# Side-chain replacements in a minibinder against Csm2

The target was the bacterial type III-A CRISPR-associated protein Csm2.

Target sequence: MSAKKENKQQGEKKCDRNKFYKEMRDLSLKPTDSAYPDFLLVQTEDFVKDWLNRMTKTQMRNVFELIKDCNSLQDVNMTKPKLIYTAGRLSGEAKNFLLALSKLVTNVENEEDMGALKKFIETVLAYHKYYALN

Starting binder sequence: GEDEISEEEFYREFSDTASEVVMFLIEFEEKGNSDDIEKMFDFFEEFLDEHEESDNPEELVEDFMKKLLKLLKDKDAKKKLEKIYEKFLKAVQ

The two are predicted to dock like this:
């Protein structure tokens, strides 16, 4: 049975949010980890489908642009208070996701980490474009 | 004071302080506080925008904190914000 088929069965039972946030913390900045492809391509899709579908496309794009526009580690550091501010204007799982992201950005220590962060949020945006309800 | 804090350490403390202030404002708003909360968020947005161009970011923080403290009427809220500011000053001085 393919991983996609198991995700459909898991999609009938919602993705475990706590597990996802632990994997996000542990794997999103580690593209060479053997568990990374499954995290990025399967677990992230399931999470977005089950938990971020009510976040609007405008809200998600604003988060993506904030991170995409970073050019230095100082830029990344300053996304933390901006993400917390944005989270305060949201509710539900979108709020929790942005608060988790505000913690994740503090783990970016170099250009490779910044690139991985950008790839992760780009991947979230791509899945969100597909699954967003509005 | 001492000239021991690096520019990198300063901007980490600056970011942490901004994060603590915005969390404080969110909690203050959740308690159902007044129209002044919108002005406080406006000041926060201006503060974030101005830091990129400021030659004197420590003074920017001071001016921002004074603006917020002037709007706050709740003694407990004032004390919380003052502690955030005092923590920043100890870290960067």
């Amino acid at each position: 049975m393919s991983a996609k088929k198991e995700n459909k069965q898991q999609g009938e039972k919602k993705c475990d949010r706590n597990k996802f946030y632990k994997e996000m913390r542990d794997l999103s900045l580690k593209p060479t980890d053997s568990a990374y492809p499954d995290f990025l391509l399967v677990q992230t899709e399931d999470f977005v489908k089950d938990w971020l579908n009510r976040m609007t496309k405008t809200q998600m794009r604003n988060v993506f642009e904030l991170i995409k526009d970073c050019n230095s580690l100082q830029d990344v550091n300053m996304t933390k208070p901006k993400l917390i501010y944005t989270a305060g204007r949201l509710s539900g799982e979108a709020k929790n996701f942005l608060l988790a992201l505000s913690k994740l950005v503090t783990n970016v220590e170099n250009e490779e980490d910044m690139g991985a962060l950008k790839k992760f949020i780009e991947t979230v945006l791509a899945y969100h474009k597909y699954y967003a309800l509005n | 004071g001492e000239d021991e804090i690096s520019e990198e350490e300063f901007y980490r403390e600056f970011s942490d302080t901004a994060s603590e202030v915005v969390m404080f404002l969110i909690e203050f708003e959740e308690k159902g506080n007044s129209d002044d909360i919108e002005k406080m968020f406006d000041f926060f947005e201006e503060f974030l925008d101005e830091h990129e161009e400021s030659d004197n970011p420590e003074e920017l923080v001071e001016d921002f904190m004074k603006k917020l403290l002037k709007l706050l009427k709740d003694k407990d809220a004032k004390k919380k914000l003052e502690k955030i500011y005092e923590k920043f000053l100890k870290a960067v001085q």

None of these binders was made or assayed, and all structures and binding effects are computed predictions.

## F14S+S19M+F41Y

In the starting binder, Phe14 rested against target Met78, Ser19 against Lys80, and Phe41 against Tyr85 and Arg89. Taken together, the replacements were a large loss for predicted binding, and the starting design remained the parent sequence. The variant could not be placed reliably on the target. Removing the ring at position 14 may have cost hydrophobic contact, but the three effects could not be separated.

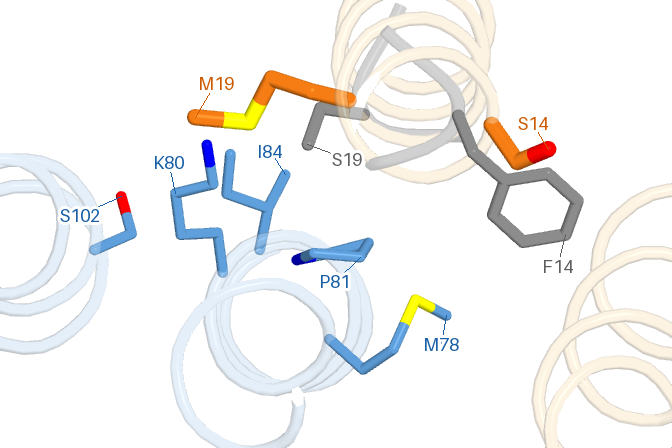
S19M and F14S near target Met78, Lys80, Pro81 and Ile84, with old side chains in gray, new ones in orange and target residues in blue. Throughout, dashed lines are the polar contacts of just the one model drawn; a bond that most other predictions lack is treated as absent in the text.

## E29T

Binder Glu29, on the first helix, formed a salt bridge with target Arg89. The variant was predicted to bind far more weakly than the parent sequence and was dropped. Thr29, short and uncharged, made no lasting contact. Binder Glu38 paired with Arg89 instead, while Phe41 lost its packing against that arginine. The rearrangement around Arg89 may therefore have mattered as much as the original ion pair.

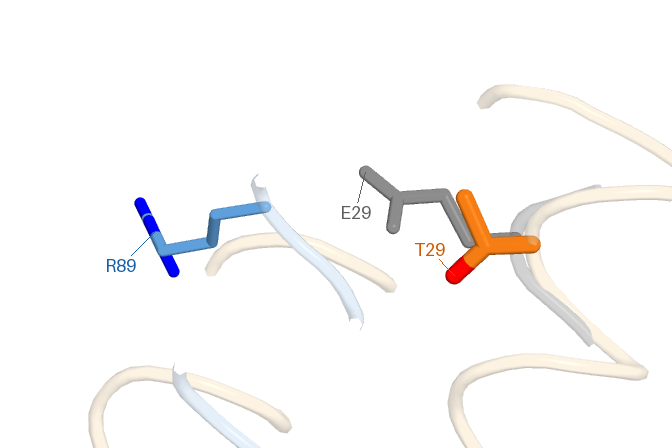
E29T beside target Arg89.

## S19N+F41R

Binder Ser19 lay against target Lys80, and Phe41, on the second helix, against Tyr85 and Arg89. Predicted binding fell sharply, and no dependable complex emerged. An arginine at position 41 would put positive charge beside target Arg89 in place of an aromatic ring, a plausible penalty, although Asn19 may also have contributed.

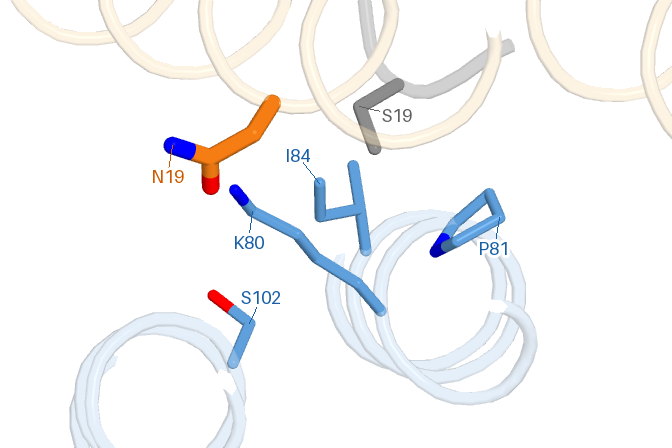
S19N near target Lys80, Pro81 and Ile84.

## E29M+E45D

Binder Glu29 paired with target Arg89, while Glu45 both hydrogen-bonded to Tyr85 and packed against it. The two replacements amounted to a large predicted loss, with the binding geometry left uncertain. Methionine cannot form a salt bridge and aspartate has a shorter reach than glutamate, so both polar interactions may have suffered.

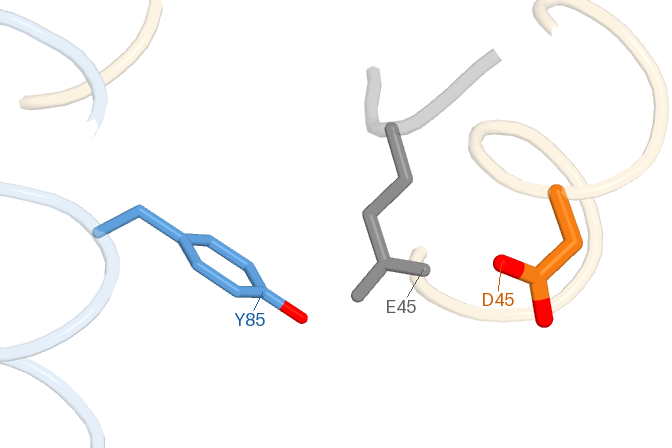
E45D beside target Tyr85, with the variant superimposed on the parent's pose.

## R12K+S15G+V22L

On the binder's first helix, Arg12 grazed target Asn77, Ser15 hydrogen-bonded to the backbone of Asn77, and Val22 contacted Ile84 and Tyr85. This variant was predicted to bind more strongly and became the parent sequence.

Lys12 still only grazed Asn77, and Gly15 exchanged the hydrogen bond for faint contact with Asn77, Met78 and Pro81. Leu22 kept the contacts of valine and also reached Pro81. Elsewhere, binder Glu38 gained a salt bridge to Arg89, Phe41 met Gly88 and Leu48 met Tyr85, while the Asp16 bridge to Lys80 and the Phe44 packing on Tyr85 were lost. The larger leucine may have filled the hydrophobic surface better, with glycine allowing a closer approach, but no replacement was isolated.

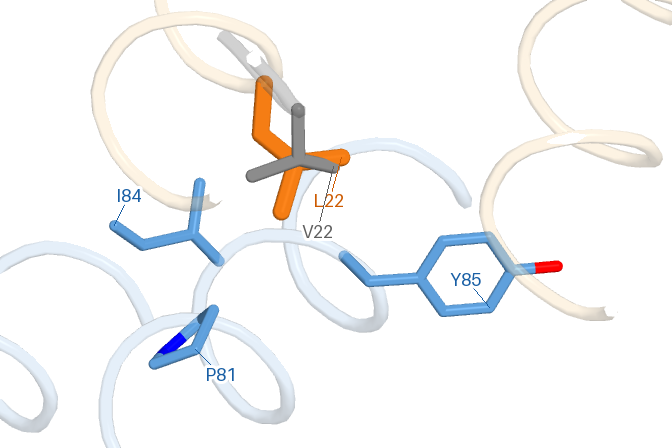
V22L among target Pro81, Ile84 and Tyr85.

## I26W+E30W+F41W

Binder Ile26 sat against target Gly88, Glu30 formed a salt bridge with Lys95, and Phe41 covered Tyr85, Gly88 and Arg89. Computed binding was down by a wide margin, and the variant found no well-defined position. Three tryptophans probably crowded the region where the binder lay close to the target helix at Gly88, and Trp30 could not supply a charge for Lys95.

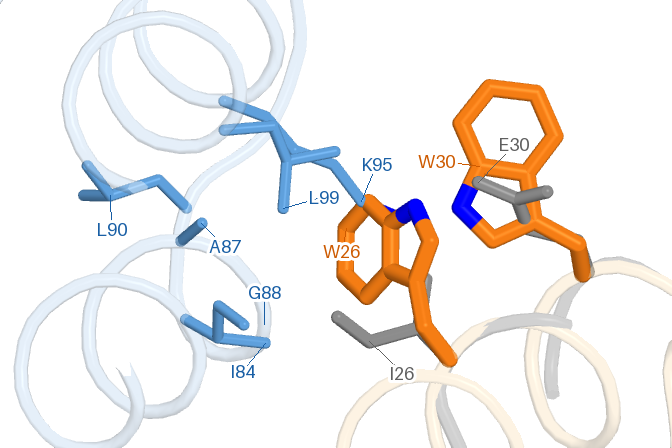
I26W and E30W near target Ile84, Gly88, Lys95 and Leu99, with the variant superimposed on the parent's pose.

## E7G+F14Y+E45V

Binder Glu7 brushed target Gln74, Phe14 contacted Met78, and Glu45 held Tyr85 by a hydrogen bond and packing. The set proved a large loss for predicted binding and gave no trustworthy pose. Valine cannot make that side-chain hydrogen bond, though a polar hydroxyl near Met78 or a helix-weakening glycine could also have been responsible.

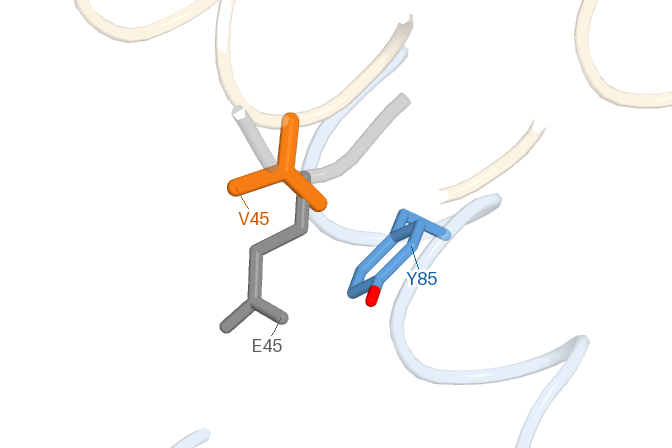
E45V beside target Tyr85.

## F41M

The ring of binder Phe41 spanned target Tyr85, Gly88 and Arg89. With methionine there, the binder was expected to bind more weakly than the parent sequence, which was retained. Met41 kept Tyr85 and Gly88 but lost Arg89, and new packing of binder Lys12 on Asn77 did not compensate. A flat ring probably suited the arginine side chain better than a narrow, flexible one did.

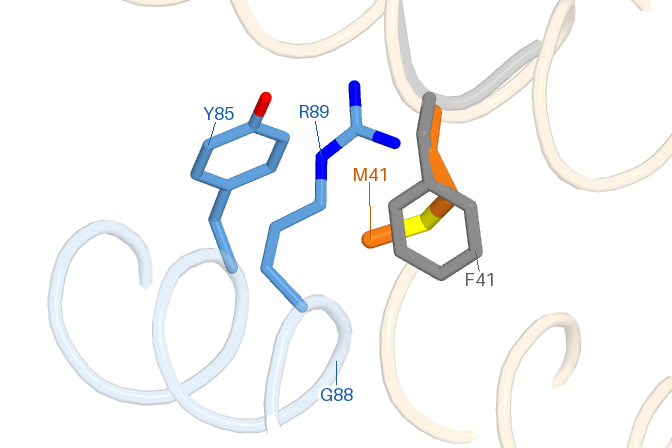
F41M with target Tyr85, Gly88 and Arg89.

## Y11R+E30H

Binder Tyr11 made only light contact with target Gln74 and Asn77, whereas Glu30 paired with Lys95. Predicted binding dropped steeply, leaving the complex unresolved. Histidine removed the negative partner of Lys95, and arginine added positive charge near an already basic site. Either could have been unfavorable.

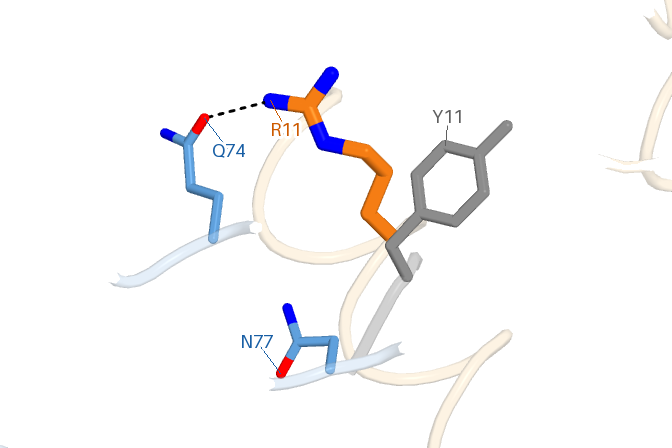
Y11R near target Gln74 and Asn77.

## E7S+L48V

Binder Glu7 skimmed target Gln74, and Leu48, on the second helix, lay against Lys82 and Tyr85. The pair made essentially no difference to predicted binding and was not carried forward. Ser7 had no persistent contact, Val48 touched Met78 and Lys82, and binder Phe44 regained its packing on Tyr85. The hydrophobic contacts seemed to have been redistributed without net benefit.

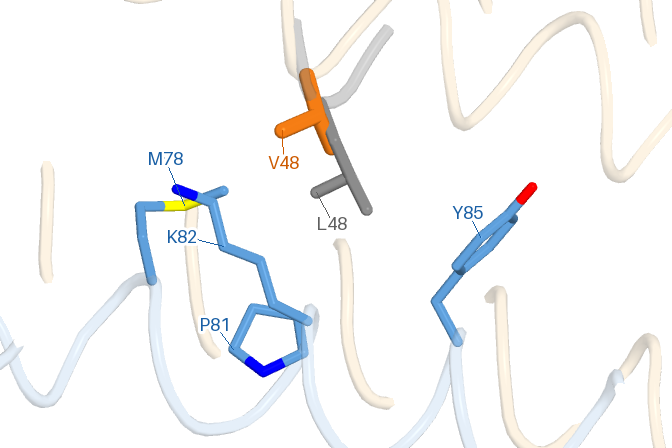
L48V among target Met78, Pro81, Lys82 and Tyr85.

## F44V

Binder Phe44, on the second helix, made only marginal contact with target Tyr85. The variant was computed to bind more strongly and was adopted as the parent sequence. Val44 itself made no steady contact with the target, but binder Leu48 shifted from Tyr85 to Pro81. Removing the ring may have let neighboring side chains settle, although the contacts did not clearly explain the gain.

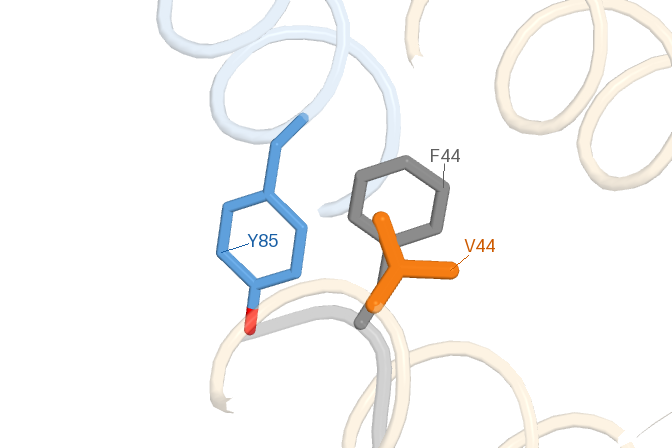
F44V near target Tyr85.

## Y11M+M23L

On the first helix, binder Tyr11 just reached target Asn77, and Met23 rested on Ile84. Predicted binding was up, and both replacements entered the parent sequence. Met11 now packed against Met78, while Leu23 preserved the Ile84 contact. A flexible nonpolar chain plausibly suited Met78, and leucine may have covered Ile84 with less loss of conformational freedom than methionine. Their separate contributions remained unknown.

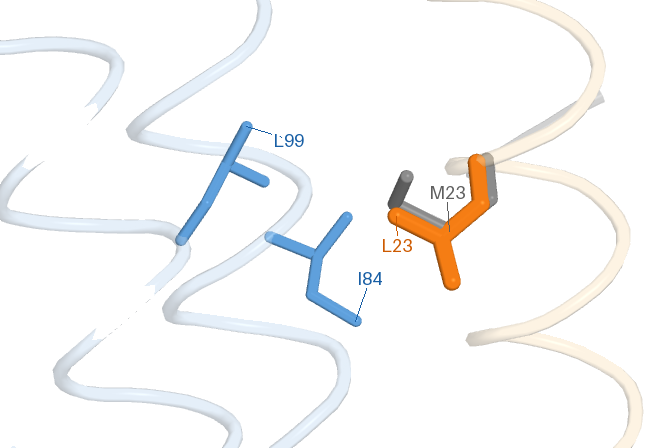
M23L near target Ile84 and Leu99.

## E45K

Binder Glu45 lay against target Tyr85 and hydrogen-bonded to it. This single replacement was a large loss for predicted binding, and the variant had no reliable placement. Lysine cannot accept a hydrogen bond from the tyrosine hydroxyl, and it brought positive charge to a face bearing Lys82 and Arg89. Both effects probably counted against it.

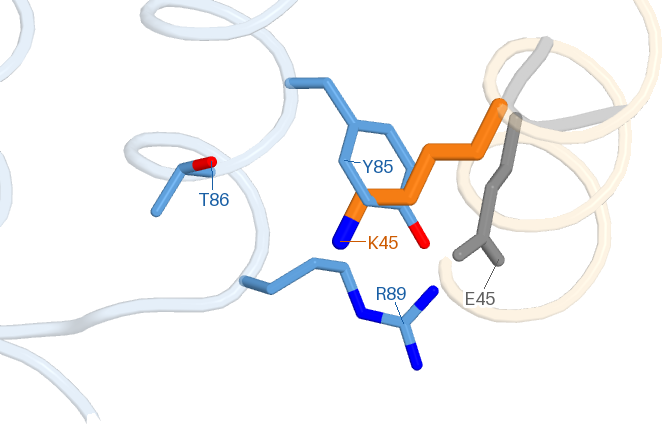
E45K near target Tyr85, Thr86 and Arg89, with the variant superimposed on the parent's pose.

## E8A+F41M+D74S

Binder Glu8 lightly touched target Asn77, Phe41 covered Tyr85, Gly88 and Arg89, and binder Asp74 lay in a loop with no stable target contact. The variant was predicted to bind more weakly than the parent sequence and was set aside. Ala8 packed against target Gln74, binder Asp16 recovered its bridge to Lys80, and Ser74 remained uninvolved. Met41 again lacked the Arg89 contact, making it the likeliest cause in view of its earlier effect alone.

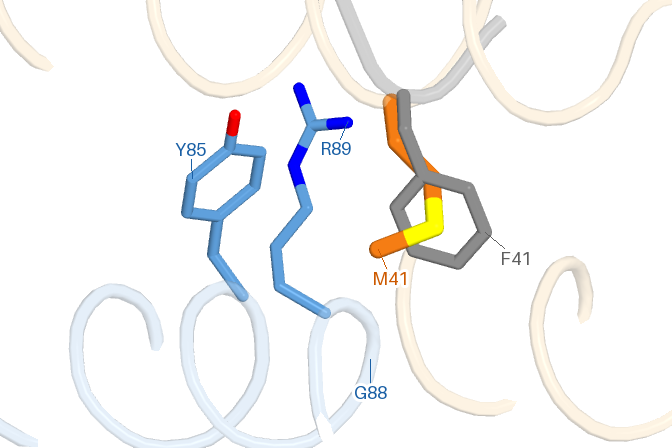
F41M beside target Tyr85, Gly88 and Arg89.

## E29K+N33A+E45K

By this stage binder Glu29 only brushed target Gly88, loop residue Asn33 had no regular contact, and Glu45 still hydrogen-bonded to Tyr85. Modelled binding was far down, with no credible pose. E45K alone had done the same, so little could be inferred about the other two replacements.

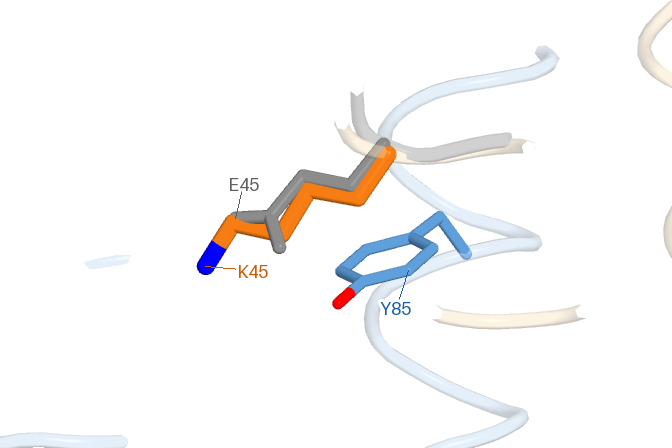
E45K beside target Tyr85, with the variant superimposed on the parent's pose.

## E82I

Binder Glu82, on the fourth helix, had no sustained contact with the target. Its replacement was neutral for predicted binding, and the parent sequence was kept. Ile82 made no contact either, so the position was probably too remote for added hydrophobicity to matter.

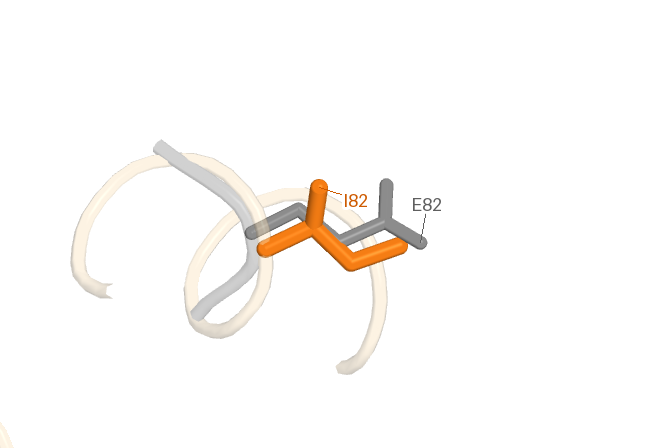
E82I, with no target residue close enough to be drawn.

## E29K+E45K

Binder Glu29 lay at the edge of target Gly88, and Glu45 packed and hydrogen-bonded with Tyr85. The variant was expected to bind far more weakly than the parent sequence and could not be positioned with confidence. Two charge reversals near target Arg89 were likely repulsive, although E45K was sufficient to account for the result.

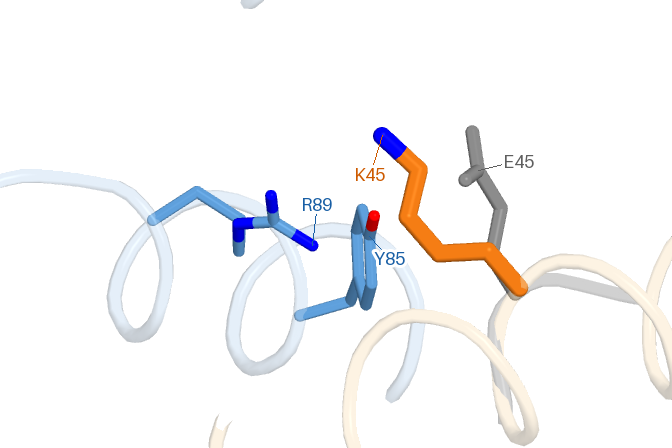
E45K near target Tyr85 and Arg89, with the variant superimposed on the parent's pose.

## I26L+E45D

Binder Ile26 contacted target Gly88, and Glu45 engaged Tyr85 through packing and a hydrogen bond. Predicted binding was down, and the parent sequence stood. Leu26 packed against Lys95 instead of Gly88, and binder Phe41 also lost Gly88. Asp45 still touched Tyr85 but no longer hydrogen-bonded to it, presumably because it was too short. Either the missing bond or the looser fit at Gly88 could explain the decline.

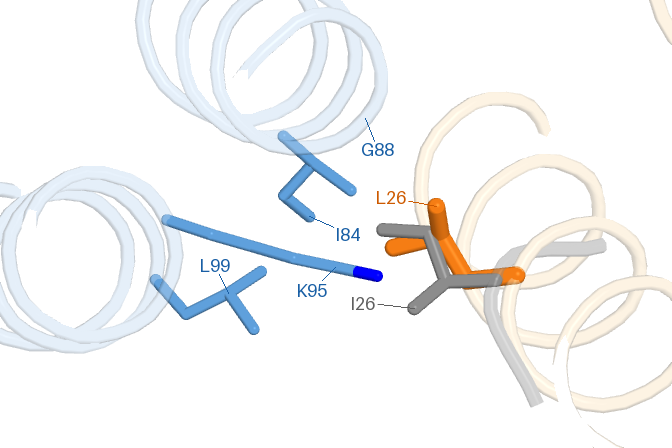
I26L among target Ile84, Gly88, Lys95 and Leu99.

## The resulting design

The best design carried Y11M+R12K+S15G+V22L+M23L+F44V. It was predicted to bind far better than the starting binder, with a confidently modelled interface.

Final binder sequence: GEDEISEEEFMKEFGDTASEVLLFLIEFEEKGNSDDIEKMFDFVEEFLDEHEESDNPEELVEDFMKKLLKLLKDKDAKKKLEKIYEKFLKAVQ

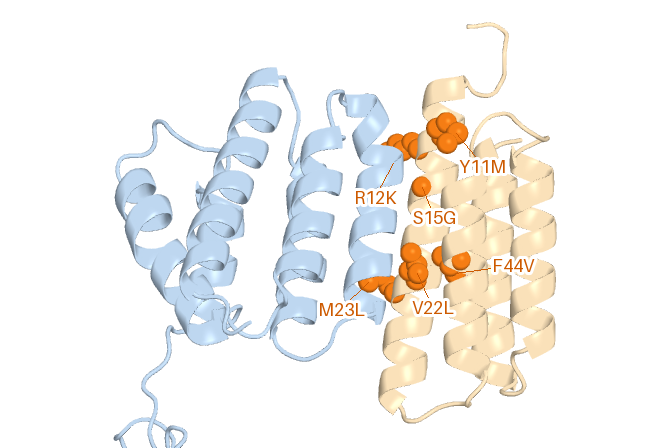
The whole final complex, with the target in pale blue, the binder in pale orange and side chains that differ from the start as orange spheres.

## What Csm2 wants from a binder

The predictions favored nonpolar side chains along the target's helical surface from Met78 to Gly88. Binder Met11 and Phe14, together with loop residue His51, covered Met78. Ala18, Leu22 and Leu48 met Pro81, Leu22 and Leu23 covered Ile84, and Ile26 lay against Gly88. Small residues served at positions 15 and 19, the latter against Lys80, and valine was preferred to phenylalanine at position 44.

The clearest predicted preferences on the second helix were phenylalanine at position 41, spanning target Tyr85, Gly88 and Arg89, and glutamate at position 45, long enough to hydrogen-bond to Tyr85. Acidic residues complemented the basic edge of the site, with binder Glu30 pairing with Lys95, and Glu38 and Asp42 with Arg89. Glu29 was best left in place, as every variant that replaced it scored poorly, although its own salt bridge was absent from the final model.

The predictions argued most directly against lysine at position 45, methionine at position 41 and threonine at position 29. With less certainty, because the replacements came in groups, they also disfavored shortening Glu45, removing the charge of Glu30, adding other positive charges at the interface and crowding tryptophans around target Gly88.